How can a nanobody cover exposed aromatic and aliphatic side chains while accommodating the charges scattered among them? That is the problem posed by a mostly helical site on a SEL1-like repeat protein from Alphaproteobacteria. Every structure here, and every gain, loss or tie, is a computational estimate rather than a measurement.

Target sequence: MLKSIIRNSILSVGLFMTIGSLANASTHDMIPNIDDQKIVDFEYFERKQDRCLEAFSRSEFEVAFAICTPLAKIGFRDAQLVTGLLYAYGEGTDKNLQRAKIWLMEALKNGREDAAQALSEFGMD

Starting nanobody: QVQLVEYGGGSVQAGGYLRLSCVASGSVSSILNMGWYRQAPGKERELVASIFYFNITYYADSVKGRFTISRDNAKNTVYLQMNSLKPEDTAVYYCAARGKGEKRRAYWGQGTQVTVSS

Structure prediction before any mutation:
């Protein structure tokens, strides 16, 4: 009872505790070679996501666009949000509000609820 | 023109905590993100944490799980909560703000000393 409420209401804390568990659970029944390859791929893409966000943080927008766009195409929602913002602002790429909307909607679909605010602020909703 | 003022630095024993704040003033509407950098003696300044429009956050590996960045848009203030402090966290901490377009250059605060004793 209290634990289920905590999981629902403490998204910032419970999510951190369960992210590793969910990732491990999702690979639990895979064959050993596939499990090893998925573990290596997971660490590789986690590092790439960190590089995407770091470049964006440093206003290295051309680098951010180059790193974040392939990640967005694979379905990583944080990279989808960043890529949408880069198109919306015209940073690291030519401004393109149509592409920005597509990426922001994908991020929203994949659980970035704050992408809805970006869509609203750019008049895309 | 953006001005940044840091508050909350000081000395603390290992395992302790501090909360830094950074108040932005001036042309704050041009800011794309704000963050914290630190520079220890003899080392290059390194990015510690940043927060963007829409609460996208980044943390350096060395502080993940211990530091939390947040903001209060009504006060144009960004906070860094530093828990489980280690002597390796000893540095001058700088608030930085980065703009969009021509304003890509970083604006820096004066820095605040954080010292963590064993």

Numbering runs sequentially along each chain, without an antibody scheme. Changes are always in the binder, and each candidate is built on the current lead, initially the starting nanobody.

## Candidate 1

Would swapping the current lead for the Tyr58His, Arg104Lys variant improve predicted binding?

Prediction: No, a large setback. In the lead, CDR2's Tyr58 rests against target Asp50, Leu53 and Glu54, while CDR3's Arg104 forms a salt bridge with target Glu91. The variant cannot be placed reliably. Histidine offers a smaller ring and lysine fewer hydrogen-bond donors, so either could be responsible.

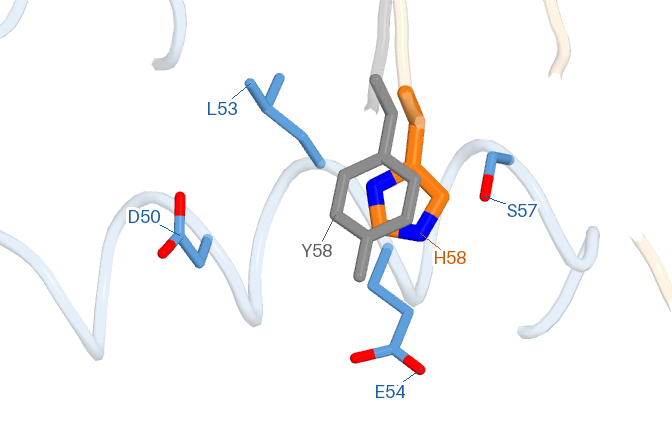
Tyr58His beside target Asp50, Leu53, Glu54 and Ser57, with the old side chain gray, the new one orange and target residues blue. Dashes in these pictures mark polar contacts in a single prediction; the description keeps to bonds found in a majority of the models.

## Candidate 2

Is the target expected to be bound less tightly after Phe54Gly and Arg98Leu?

Prediction: Yes, much less tightly. CDR2's Phe54 covers target Leu85, Gln117 and Ala118, and CDR3's Arg98 touches target Ser59. No dependable binding geometry emerges afterward. Glycine removes a whole hydrophobic ring and leucine removes polar groups beside a serine, but their effects cannot be separated.

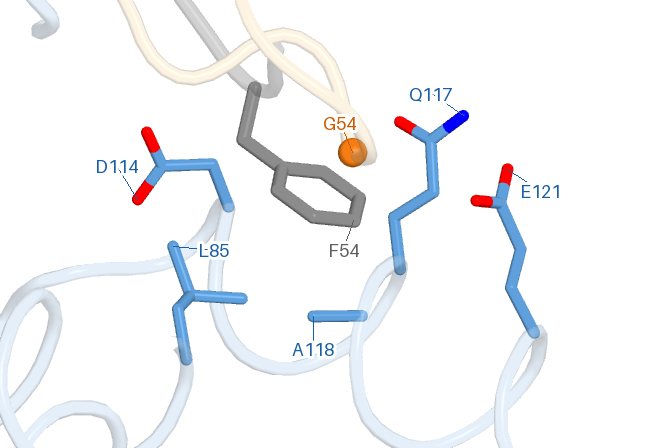
Phe54Gly near target Leu85, Gln117, Ala118 and Glu121.

## Candidate 3

Tighter or looser modelled binding after Ser50Tyr?

Prediction: Far looser. Ser50, in CDR2, hydrogen-bonds to target Ser57, whereas the tyrosine variant's placement is uncertain. Both side chains carry a hydroxyl, but tyrosine holds it beyond a bulky ring that probably does not fit this close approach.

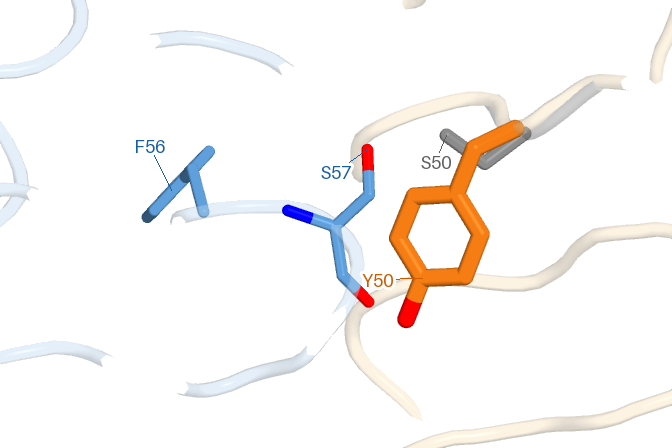
Ser50Tyr laid onto the earlier design's pose, beside target Phe56 and Ser57.

## Candidate 4

Is the Ile56Val, Tyr58Pro variant predicted to be affinity-enhancing, affinity-reducing or neutral?

Prediction: Strongly affinity-reducing. These CDR2 positions originally meet the target through Ile56 on Leu81 and Tyr58 on Asp50, Leu53 and Glu54. The variant has no trustworthy pose. Valine trims just one carbon, while proline removes the aromatic ring and constrains the backbone, making it the likelier, though unproven, cause.

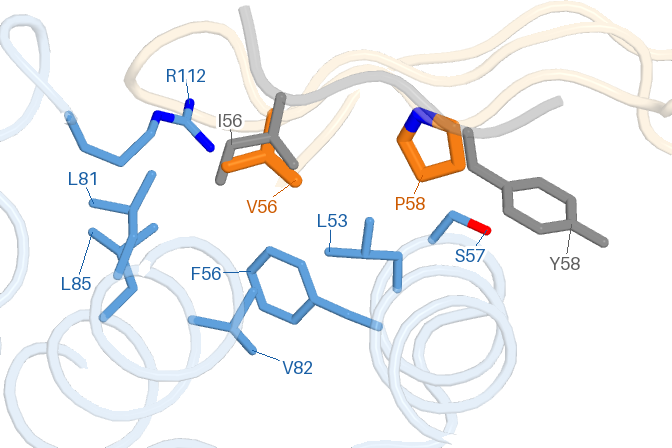
Ile56Val and Tyr58Pro near target Leu53, Phe56, Ser57 and Leu81.

## Candidate 5

How does the Tyr58Asn variant bind in the model, compared with the current lead?

Prediction: Much more weakly. Tyrosine's contacts with target Asp50, Leu53 and Glu54 give way to an unresolved interface. This single change suggests that a small polar group cannot replace a broad ring lying along the helix, which also fits the histidine and proline results.

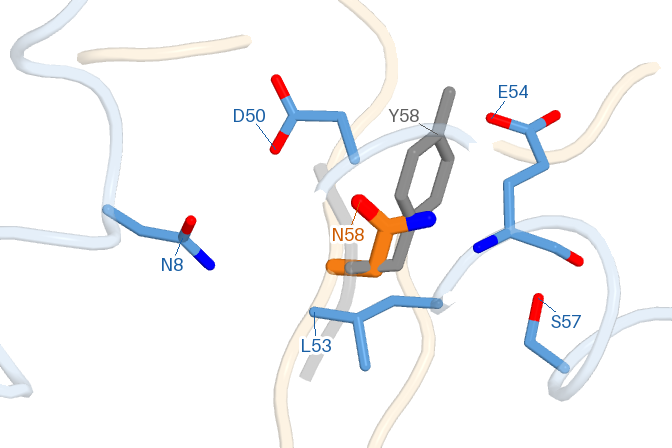
Tyr58Asn beside target Asp50, Leu53, Glu54 and Ser57.

## Candidate 6

Could Phe52Tyr be a favorable change for predicted binding?

Prediction: No, unfavorable. CDR2's Phe52 sits against target Phe56 and Ser57, and with tyrosine the complex is no longer convincingly defined. The only addition is a hydroxyl, which may crowd the site or be buried without a partner.

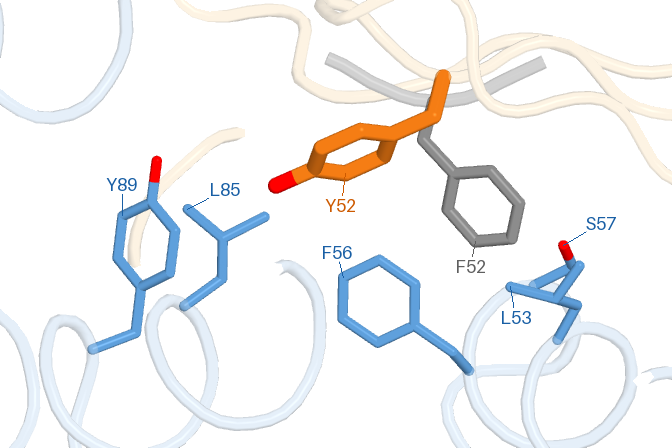
Phe52Tyr among target Phe56, Ser57, Leu85 and Tyr89.

## Candidate 7

Would adopting Asn33Tyr improve on the current lead's computed binding?

Prediction: No, a setback. Asn33, in CDR1, hydrogen-bonds to the backbone of target Ser57. The tyrosine variant finds no reliable orientation, plausibly because a large ring has too little room so near the target's main chain.

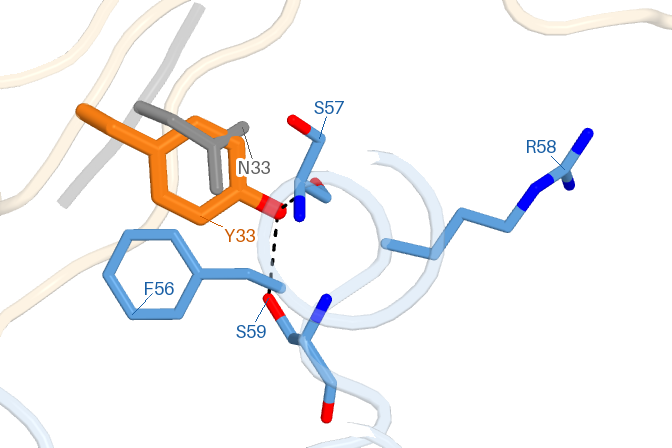
Asn33Tyr beside target Phe56, Ser57, Arg58 and Ser59.

## Candidate 8

Should we expect the target to be held less tightly after Ser50Tyr and Arg104Glu?

Prediction: Yes, far less tightly. The lead links Ser50 to target Ser57 and Arg104 to target Glu91, but the variant's contacts cannot be assigned. Glutamate facing Glu91 should be repulsive. However, Ser50Tyr alone already gives a large predicted loss, so the cost of reversing the charge is unknown.

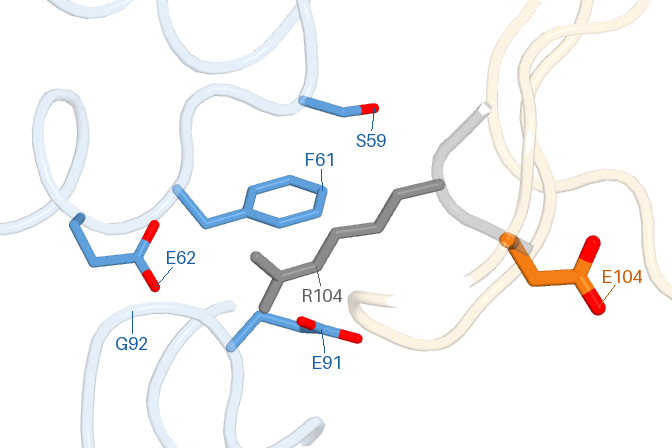
Arg104Glu laid onto the earlier design's pose, near target Phe61, Glu62 and Glu91.

## Candidate 9

Is predicted binding tighter or looser after Leu32Val?

Prediction: Looser. CDR1's Leu32 nestles against target Phe61 and Tyr89, while the valine variant has no well-supported placement. Valine is also hydrophobic, but it is shorter and branches nearer the backbone, so it may fall short of those rings.

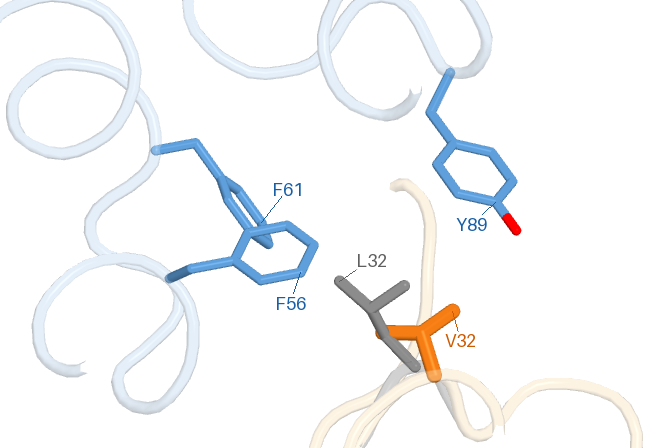
Leu32Val laid onto the earlier design's pose, near target Phe56, Phe61 and Tyr89.

## Candidate 10

Do Gly101Glu and Lys103Met together enhance, reduce or preserve predicted affinity?

Prediction: They enhance it. Both lie in CDR3, where Gly101 only grazes target Glu91 and Lys103 has no lasting partner. Glu101 makes no stable contact, but Met103 settles against target Phe56, Phe61 and Tyr89, and its backbone hydrogen-bonds to target Ser59. Binder Arg98 gains a hydrogen bond to the target's Ser57 backbone, while Leu32 leaves target Tyr89.

A flexible, uncharged methionine suits an aromatic cluster and may explain the gain, although neither change is tried alone. Both carry forward in the new lead.

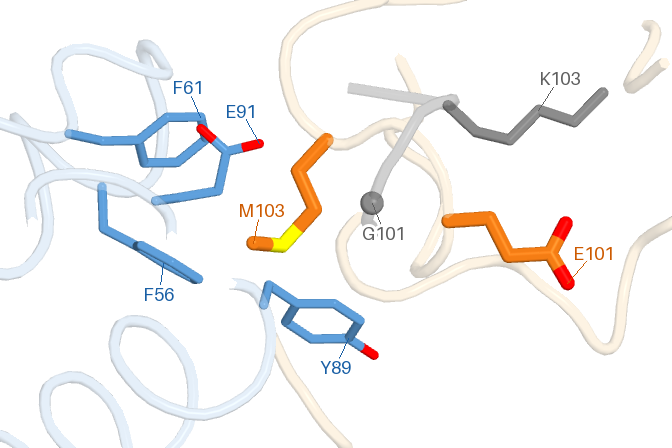
Lys103Met and Gly101Glu near target Phe56, Phe61, Tyr89 and Glu91, with the old binder laid onto the new pose.

## Candidate 11

How does modelled binding of the Ile56Val, Ala106Phe variant compare with the current lead's?

Prediction: It is tighter. In this lead, Ile56 touches target Leu53, Asp78, Leu81 and Arg112, of which Val56 keeps Leu53 and Arg112. CDR3's Ala106 has no regular contact, and Phe106 just brushes target Ser57 and Ser59. Elsewhere, Tyr53 reaches target Leu81, and Arg98 gains target Phe61 and a hydrogen bond to the Phe56 backbone. Tyr58 loses a hydrogen bond to target Glu54.

The changed residues' own contacts hardly explain the gain, which may reflect a resettled interface. Both changes are kept.

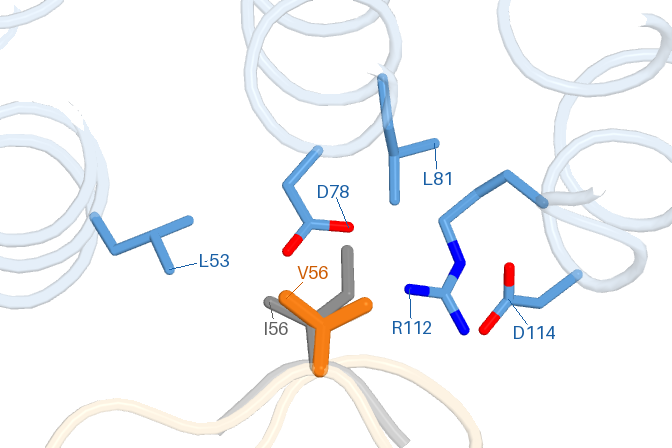
Ile56Val near target Leu53, Asp78, Leu81 and Arg112.

## Candidate 12

Would you expect Tyr53Arg to favor binding?

Prediction: Yes, it is favorable. CDR2's Tyr53 lies against target Leu81, Leu85, Asp114, Gln117 and Ala118, whereas Arg53 forms a salt bridge with target Glu121. Binder Phe52 gains target Leu85 and Tyr89, and Phe54 also gains Leu85. Hydrogen bonds from binder Tyr37 and Ser50 to target Ser57 disappear, as does Val56's contact with target Arg112.

Arginine seems to supply a complementary charge while leaving the hydrophobic surface to its neighbors. This becomes the current lead.

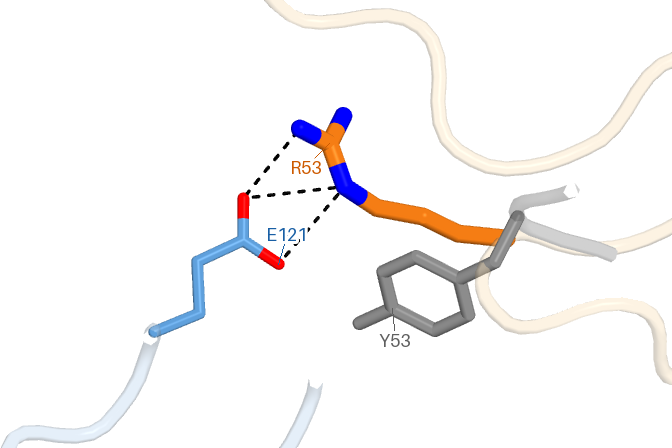
Tyr53Arg beside target Glu121, with the old binder laid onto the new pose.

## Candidate 13

Would switching to the Lys100Glu variant improve predicted binding?

Prediction: No, it is a lateral move. CDR3's Lys100 has no persistent partner in this lead, and Glu100 leans on target Tyr89. Neither forms a salt bridge with the target, which may be why the charge matters little. Lys100 stays.

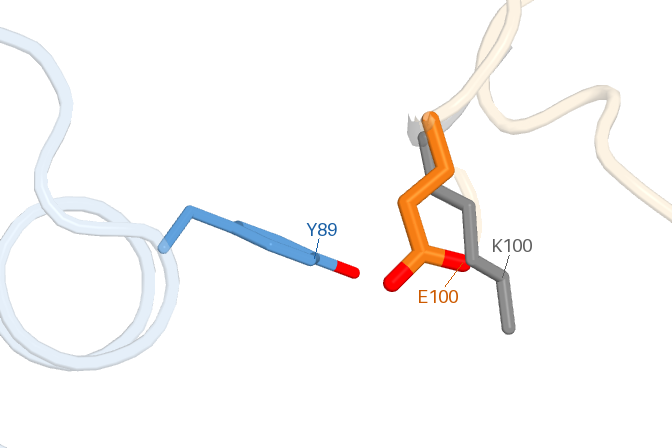
Lys100Glu beside target Tyr89.

## Candidate 14

Is the target bound less tightly in the model after Asn33Gly?

Prediction: No, more tightly. By now Asn33 only skims target Ser57. Gly33 has no sustained contact, and binder Phe52 loses target Leu85, so the contacts do not explain the gain. Relief of crowding or added backbone freedom is possible, and either would fit the earlier loss with tyrosine. Gly33 joins the lead.

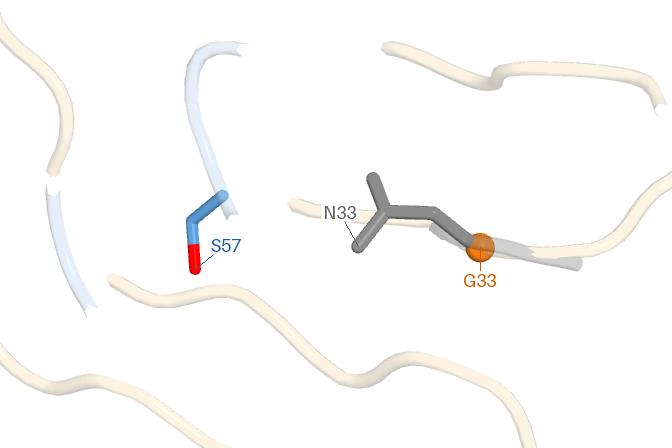
Asn33Gly beside target Ser57.

## Candidate 15

Tighter or looser computed binding after Phe54Tyr?

Prediction: Neither, really. Both rings contact target Leu85, Gln117, Ala118 and Glu121, and both residues hydrogen-bond through their backbone to target Arg112. Tyrosine adds a hydrogen bond to Glu121 but loses target Phe122, while Met103 loses target Glu91. The gains and losses appear to cancel, and Phe54 remains.

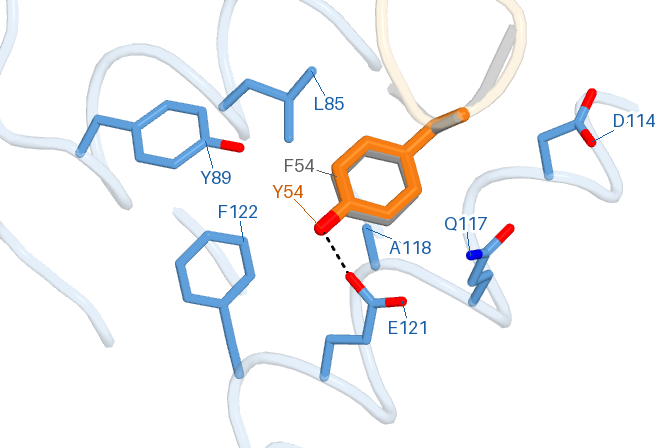
Phe54Tyr among target Leu85, Gln117, Ala118, Glu121 and Phe122.

## Candidate 16

Is the Phe52Gln, Phe54Leu variant expected to be affinity-enhancing, affinity-reducing or neutral?

Prediction: Strongly affinity-reducing. Gln52 keeps target Phe56 but loses Tyr89. Leu54 retains target Leu85, Ala118 and the backbone bond to Arg112, but trades Gln117, Glu121 and Phe122 for Leu81 and Asp114. Binder Asn55 exchanges its backbone bond to target Arg112 for a hydrogen bond to Asp114, and Arg98 gains target Phe61. The new contacts apparently cannot replace the broad aromatic surfaces, though neither change can be blamed individually. The lead is unchanged.

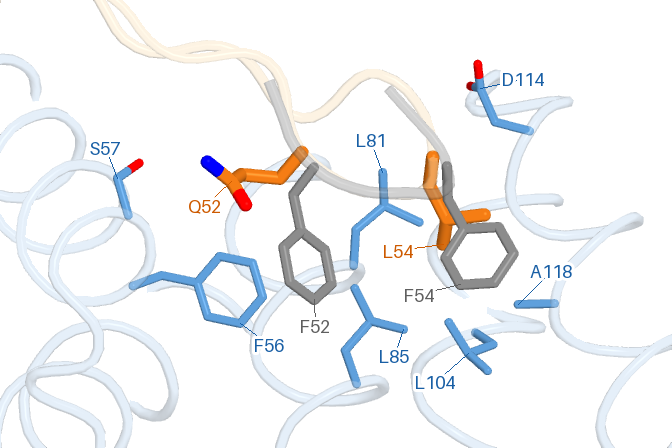
Phe54Leu and Phe52Gln near target Phe56, Leu81, Leu85, Asp114 and Ala118.

## What the predictions favor

The best design is candidate 14, carrying Asn33Gly, Tyr53Arg, Ile56Val, Gly101Glu, Lys103Met and Ala106Phe. Its interface is confidently modelled, and its predicted binding far exceeds the starting nanobody's.

Final nanobody: QVQLVEYGGGSVQAGGYLRLSCVASGSVSSILGMGWYRQAPGKERELVASIFRFNVTYYADSVKGRFTISRDNAKNTVYLQMNSLKPEDTAVYYCAARGKEEMRRFYWGQGTQVTVSS

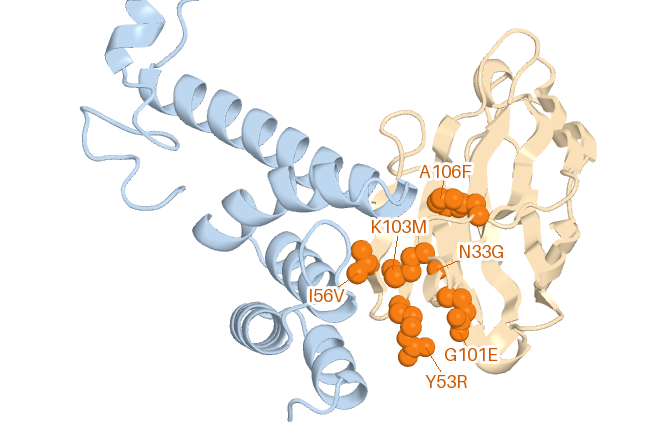
The final complex, with the target pale blue, the binder pale orange and side chains that differ from the start as orange spheres.

The predictions favor an aromatic CDR2: Phe52 against target Phe56 and Tyr89, phenylalanine or tyrosine at 54 over target Leu85 and Ala118, and Tyr58 along target Leu53 and Glu54. Binder Leu32 and Met103 add hydrophobic contact with target Tyr89, and Met103 also covers target Phe61. Val56 and Phe106 contribute contacts, though their separate value is unknown.

Around this core, the modelled interface pairs positive side chains with target acids: Arg53 with Glu121, Arg104 with Glu62 and Glu91, and framework Lys64 with Asp50. Binder Arg98 hydrogen-bonds to target Ser59 and the backbone of Phe56 and Ser57.

The predictions argue against bulk at binder positions 33 and 50, a shorter side chain at 32, an added hydroxyl at 52, and removing the ring at 58 or the rings at 52 and 54 together. They favor small residues near target Ser57, broad nonpolar surfaces over the hydrophobic patches, and positive charge where it can reach an acid.